# Reshaping a minibinder against DsbA

The target is the thiol:disulfide interchange protein DsbA: MQSTTFTRLLAAAALGATTLFAPATQAQGAQQYVNINPPMPSDTPGKIEVLEFFAYTCPHCAAIEPMVEDWAKTAPQDVVLKQVPIAFNAGMKPLQQLYYTLQALERPDLHPKVFTAIHTERKRLFDKKAMGEWAASQGVDRAKFDSVFDSFSVQTQVQHASQLAEAAHIDGTPAFAVGGRYMTSPVLAGNDYAGALKVVDQLIVQSRK

The starting minibinder has 77 residues: MKKEGFYYAKPDEESEKLIDSLARELYEDLKLSDMTYEEARDLFLMFLFLYPGYSDPHEIRKAFKEFVKEVREERRR

Predicted structure:
């Protein structure tokens, strides 16, 4: 069974799914990425950027996170992973700030723990106060958290993250932009988290051309 | 009734109208006067993002009521 996919790609017209034939299904069901037009500029000259667009409130982002971490450990030297927090509404902006605050405080180890706190422990880390209390429980200095959370640097990074999501036309998460030219996702890869990362690997090769 | 897959989709225009209607009903029915309508709508969008499998309005209302209660408790301390 496995690889049969229901896709909502605009460029993909119709899908044929059948358990016992090999009818000629049109190539649209086989394409597992879309082009980004115009191409996005790179923030890392000399390397292929893989941008993971995510939201801490997205349960699918929580599910793929361990695979992304493992994938990153073996990424080629000419590839860099950058995680880009999105906000589809104003209520999600504090979640973007949380990501950049933890990075600025040199606690990237807390990134997967935010997913666990929200999705497994059901903590409602949706404003600065709740986030600061949680961060303090994880050993972060509360006054430093509060100061960095509101800092100009974090505000600038949040604005840039939203600009990247617009440029890549992100309308769902998780999603991956590769080399500023290609976008894929678990949905595009056949509703398969590991499959999405395999498509990312293929797009890295394609980006070197 | 299609599959959403893994995927949280940004609402299209028709879905925005439905969401606004539901959010207004919930705001009034749950008497969320300790917050503005815009705050309640943002919470409702966040709830839908967290729990994309809900499709029954009665289940949505019940679950969102509990969600708001939990958010309020977290804020109060």
């Amino acid at each position: 069974m496995q690889s049969t996919t229901f896709t909502r790609l605009l460029a993909a017209a119709a899908l044929g799914a059948t358990t016992l034939f090999a009818p000629a299904t049109q190539a649209q069901g086989a394409q597992q990425y879309v082009n980004i037009n115009p191409p996005m500029p790179s923030d890392t000259p000399g390397k292929i950027e893989v941008l993971e667009f995510f939201a801490y409130t997205c349960p699918h982002c929580a599910a793929i996170e361990p695979m992304v971490e493992d994938w990153a450990k073996t990424a080629p030297q000419d590839v860099v992973l950058k995680q880009v927090p999105i906000a589809f509404n104003a209520g999600m902006k504090p979640l973007q700030q949380l990501y950049y605050t933890l990075q600025a405080l040199e606690r990237p180890d807390l990134h997967p723990k935010v997913f666990t706190a929200i999705h497994t422990e059901r903590k409602r880390l949706f404003d600065k106060k709740a986030m600061g209390e949680w961060a303090a429980s994880q050993g972060v200095d509360r006054a430093k958290f509060d100061s960095v959370f509101d800092s100009f640097s974090v505000q600038t990074q949040v604005q840039h993250a939203s600009q990247l999501a617009e440029a890549a036309h992100i309308d769902g998460t998780p999603a991956f932009a590769v080399g500023g030219r290609y976008m894929t996702s678990p949905v595009l890869a056949g509703n398969d988290y590991a499959g999405a990362l395999k498509v990312v690997d293929q797009l890295i090769v394609q980006s070197r051309k | 009734m299609k599959k959403e897959g893994f995927y949280y989709a940004k609402p299209d225009e028709e879905s925005e109208k439905l969401i606004d209607s539901l959010a207004r009903e919930l705001y009034e029915d749950l008497k969320l006067s300790d917050m503005t309508y815009e705050e309640a709508r943002d919470l409702f969008l966040m709830f839908l993002f967290l729990y994309p499998g809900y499709s029954d309005p009665h289940e949505i209302r019940k679950a969102f009521k509990e969600f708001v209660k939990e958010v309020r408790e977290e804020r109060r301390r």

An early binder loop lies against target F88 and D171, the binder's second helix covers the patch around target C58, M92 and F126, and its third meets the charged target residues R122, R124 and D127.

All structures and outcomes here are computed, not measured. Each variant is built on and compared with the best design so far, the parent.

## 1. F67L

Problem: Binder F67, in helix 3, rests against target R124 and F126. Does F67L retain less predicted affinity than the parent?

Solution: Yes, it is predicted to retain less, and no reliable pose emerges. Leucine probably cannot replace the ring's broad face.

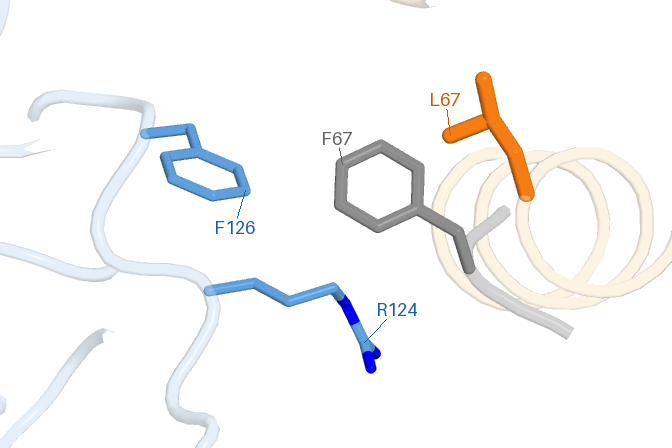
F67L, with the old side chain gray, the new one orange, and target R124 and F126 blue. In every panel, a dashed line is a polar contact in that particular model; some don't hold up in repeat predictions, and the text doesn't count them.

## 2. Y7F

Problem: Binder loop residue Y7 hydrogen-bonds to target D171 and touches G172 and V187. How should Y7F rank against the parent?

Solution: Below it in predicted binding, with an uncertain pose. Only the hydroxyl is removed, suggesting that its hydrogen bond helps here.

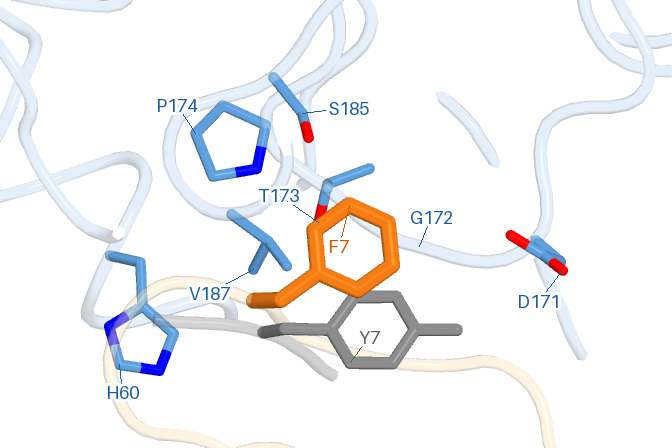
Y7F near target D171, G172 and V187.

## 3. Y8G

Problem: Next along the binder loop, Y8 leans on target F88. Would you expect Y8G to destabilise the complex?

Solution: No, the modelled complex is likely stabilised, and the swap is kept. The pose shifts and G8 forms a backbone-to-backbone hydrogen bond with target T173, although binder Y7 loses its bond to D171. Shedding the side chain may let the backbones approach.

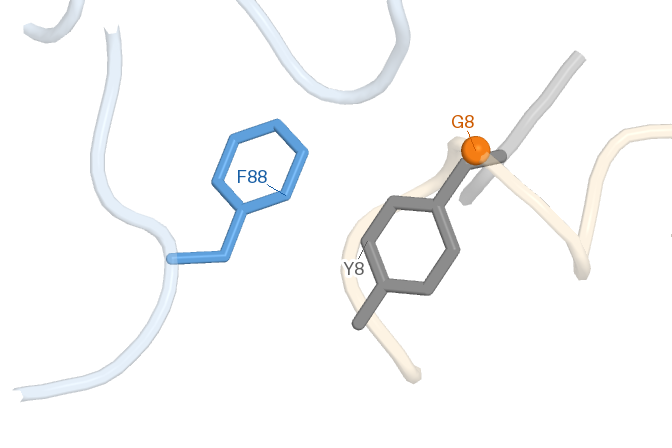
Y8G beside target F88.

## 4. R77W

Problem: The binder's last residue, R77, hydrogen-bonds through its backbone to target K129. Real talk, is R77W bad news for binding?

Solution: Yes, predicted binding suffers badly, and the binder has no dependable placement. A backbone bond need not depend on the side chain, so that contact leaves the drop unexplained.

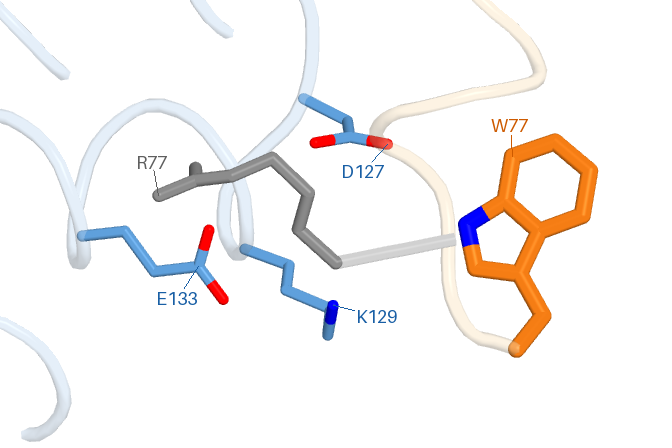
R77W laid onto the parent's pose, near target D127, K129 and E133.

## 5. K10R

Problem: Binder loop residue K10 touches target F88 and D171, pairing backbones with the latter. Could K10R strengthen binding?

Solution: Yes, a boost is predicted, making this the parent. R10 keeps those contacts while the pose shifts, and binder Y7 now hydrogen-bonds to target D171 and the G172 backbone. The benefit may come from a better-seated loop.

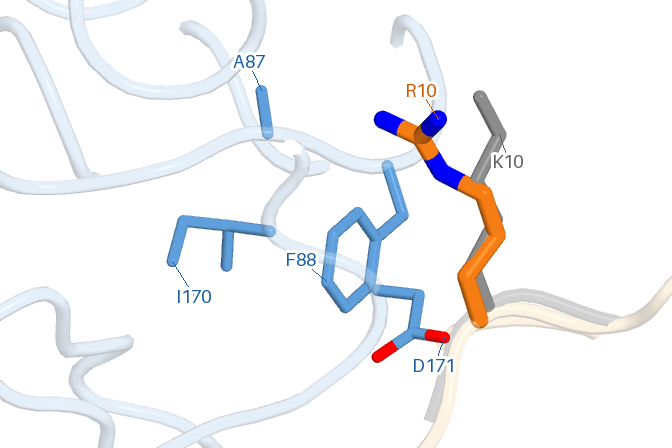
K10R near target F88 and D171, with the old binder laid onto the new pose.

## 6. Y7K

Problem: Besides making those hydrogen bonds, binder Y7 nestles against target T173 and V187. Should we expect Y7K to boost binding?

Solution: No, expect a steep decline, with no trustworthy pose. Lysine could pair with target D171, but charge apparently cannot replace a ring tipped with a hydroxyl.

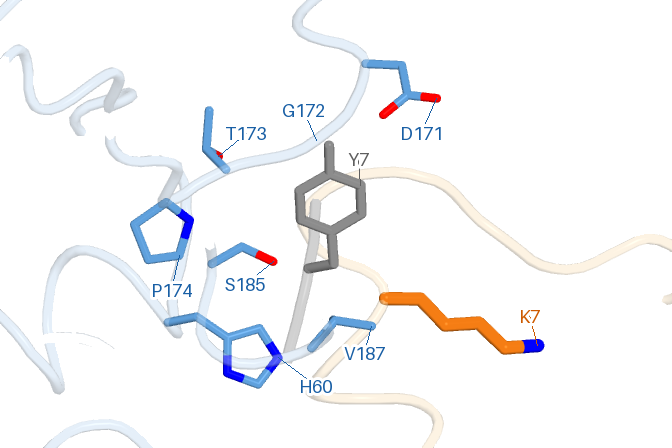
Y7K among target D171, G172, T173 and V187.

## 7. F6L/Y7P

Problem: Binder F6 touches target P186, N191 and Y193, while its loop neighbour Y7 holds target D171 and G172. Does F6L/Y7P retain less predicted affinity than the parent?

Solution: Yes, it is predicted to retain far less, and its placement is unresolved. Proline removes tyrosine's hydroxyl and constrains the loop, but the two swaps' effects cannot be separated.

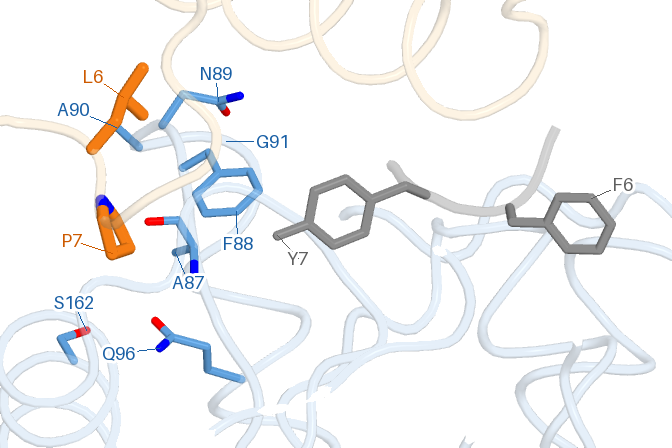
F6L/Y7P laid onto the parent's pose, with target F88, N89 and Q96.

## 8. H58N

Problem: Binder H58, in helix 3, makes no consistent contact with the target. Where should H58N rank against the parent?

Solution: Below it in predicted binding. N58 finds no lasting partner on the target either, so the contacts do not explain the decline.

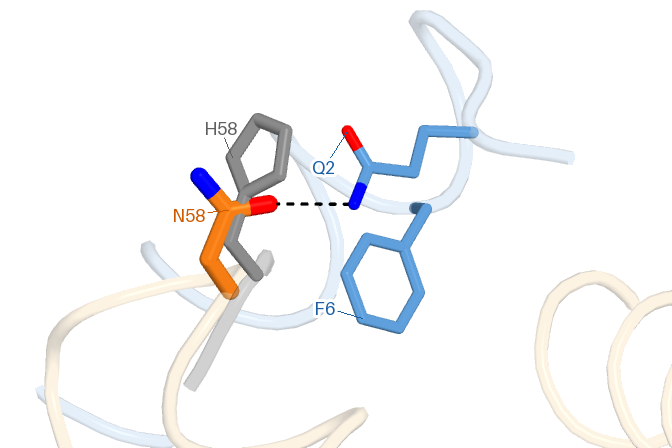
H58N with target Q2 and F6.

## 9. R61H

Problem: Binder R61, also in helix 3, lies against the target's F6. Would you expect R61H to destabilise the complex?

Solution: Yes, the modelled complex is likely much less stable, with no clear pose. Histidine may lack the reach to cover that target ring.

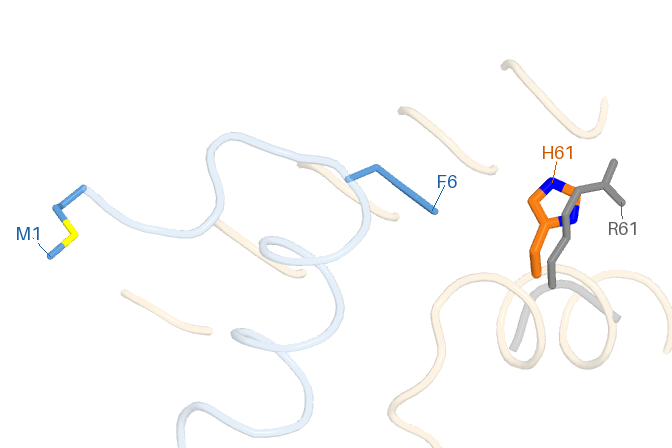
R61H near target M1 and F6.

## 10. L18G

Problem: Binder L18, in helix 1, meets target L9. Is L18G bad news for binding?

Solution: Yes, predicted binding falls sharply, and no convincing arrangement appears. Glycine removes a hydrophobic side chain and tends to loosen helices, and either effect could be responsible.

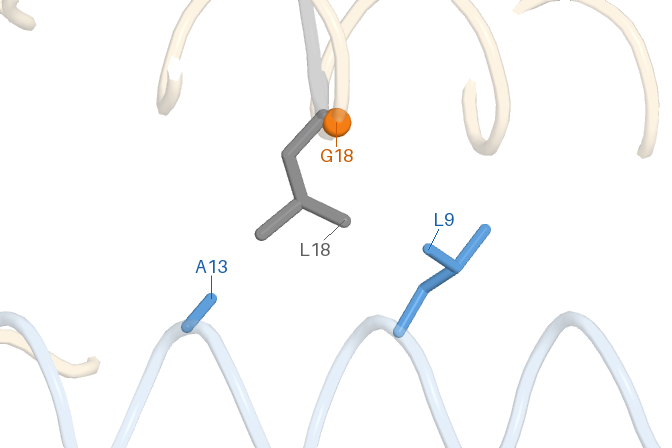
L18G laid onto the parent's pose, beside target L9 and A13.

## 11. M46I

Problem: Binder M46, in helix 2, touches target T57 and F126. Could M46I tighten the binder's hold?

Solution: Yes, it likely boosts computed binding, and the swap carries forward. I46 sits against target G91 and F126. A stiffer, branched hydrophobic side chain may fit this patch more snugly.

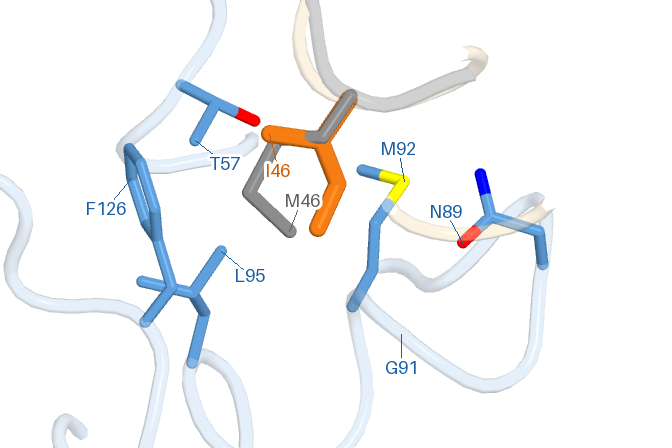
M46I among target T57, G91, M92 and F126.

## 12. I46A

Problem: Binder I46 now spans target G91 and F126. Should we expect I46A to boost binding?

Solution: No, expect a large decline and an ill-defined pose. Alanine is probably too small for a space that both methionine and isoleucine can occupy.

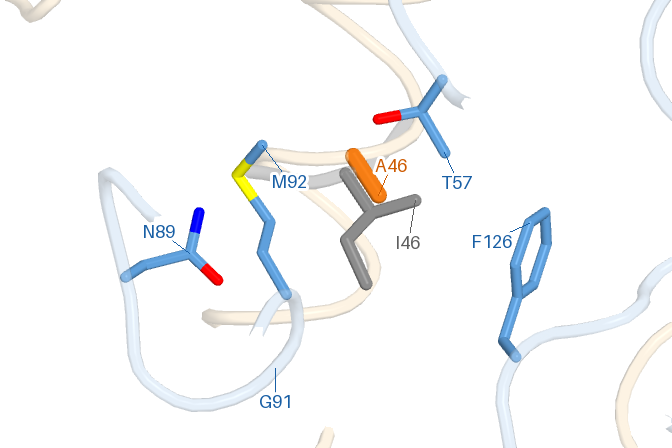
I46A laid onto the parent's pose, near target G91, M92 and F126.

## 13. L45Q

Problem: Binder L45, in helix 2, rests on target N89. Does L45Q retain less predicted affinity than the parent?

Solution: No, it is predicted to hold more, and becomes the parent. Q45 hydrogen-bonds to target N89, as does the backbone of binder D42, though binder P52 loses touch with target P59. An amide plausibly suits the polar asparagine better than leucine does.

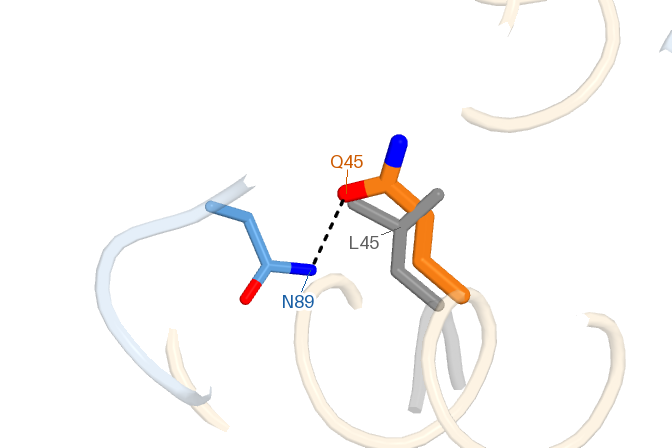
L45Q beside target N89, with the old binder laid onto the new pose.

## 14. L48V

Problem: Binder L48, in helix 2, has no persistent target contact. How should L48V rank against the parent?

Solution: Far below it in predicted binding. V48 also stays off the interface, yet binder D42 loses target N89 and binder I46 loses target M92. Valine may disturb the helix or its packing within the binder.

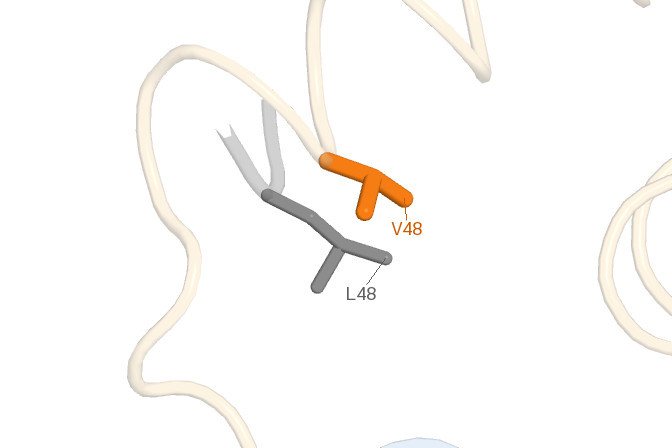
L48V, with no target residue close enough to draw.

## 15. E70Y

Problem: Binder E70, in helix 3, forms a salt bridge with target R124. Would you expect E70Y to destabilise the complex?

Solution: Yes, strong destabilisation is predicted, and the binder cannot be placed reliably. Neutral, bulky tyrosine probably fails to make up for the lost charge pair.

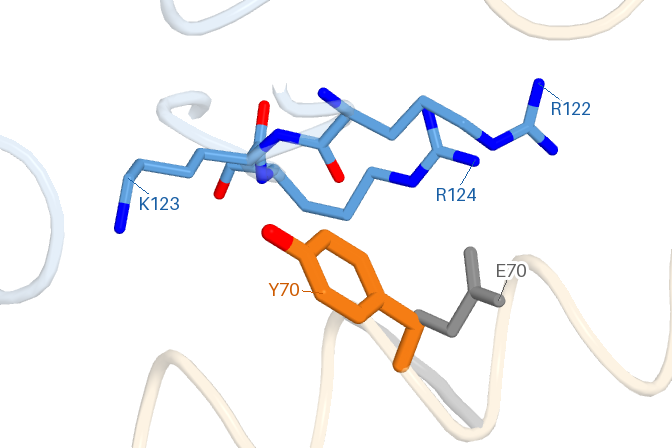
E70Y laid onto the parent's pose, near target R122, K123 and R124.

## 16. G53E/E74Q

Problem: Binder loop residue G53 has no regular target partner, while E74, in helix 3, touches target R124, L125 and A130. Is G53E/E74Q bad news for binding?

Solution: No, good news: predicted binding rises, and both swaps stay. Q74 hydrogen-bonds to the backbone of target R124 and, through its own backbone, to target K129, while still touching A130. E53 remains off the interface. The new bonds may explain the gain, but neither swap is tested alone.

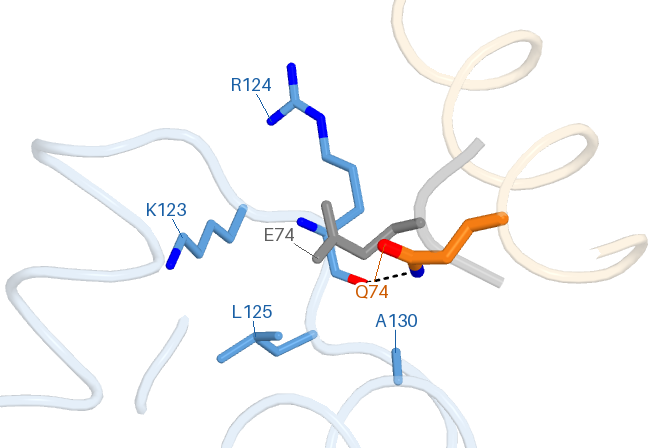
E74Q near target R124, L125 and A130.

## What DsbA wants from a binder

The best design, Y8G/K10R/L45Q/M46I/G53E/E74Q, ranks far above the start and has a confidently predicted interface: MKKEGFYGARPDEESEKLIDSLARELYEDLKLSDMTYEEARDLFQIFLFLYPEYSDPHEIRKAFKEFVKEVREQRRR

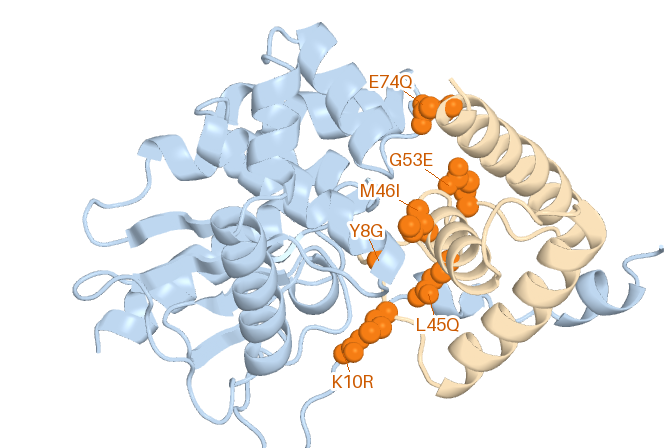
The final complex, with the target pale blue, the binder pale orange and the changed side chains as orange spheres.

In the binder's early loop, the predictions favor tyrosine at 7, glycine at 8 and arginine at 10, which together hydrogen-bond along target D171 to T173. In helix 2, they favor an amide at 45 for target N89 and a substantial hydrophobic side chain at 46, with isoleucine the best of those tried. Nearby, binder F49 covers target C58, F88 and M92, though no variant tests it.

In helix 3, they favor an aromatic ring at 67 and an acid at 70 around target R124, plus glutamine at 74, tested only alongside glutamate at loop position 53. Binder L18 and R61, which meet the target's N-terminal segment in the models, also appear worth keeping.

The predictions argue against shrinking hydrophobic contacts at 18, 46 or 67, replacing binder Y7, removing the charge at 70 or putting tryptophan at 77. Even binder L48 and H58, which lack stable target contacts, should not be assumed free to change.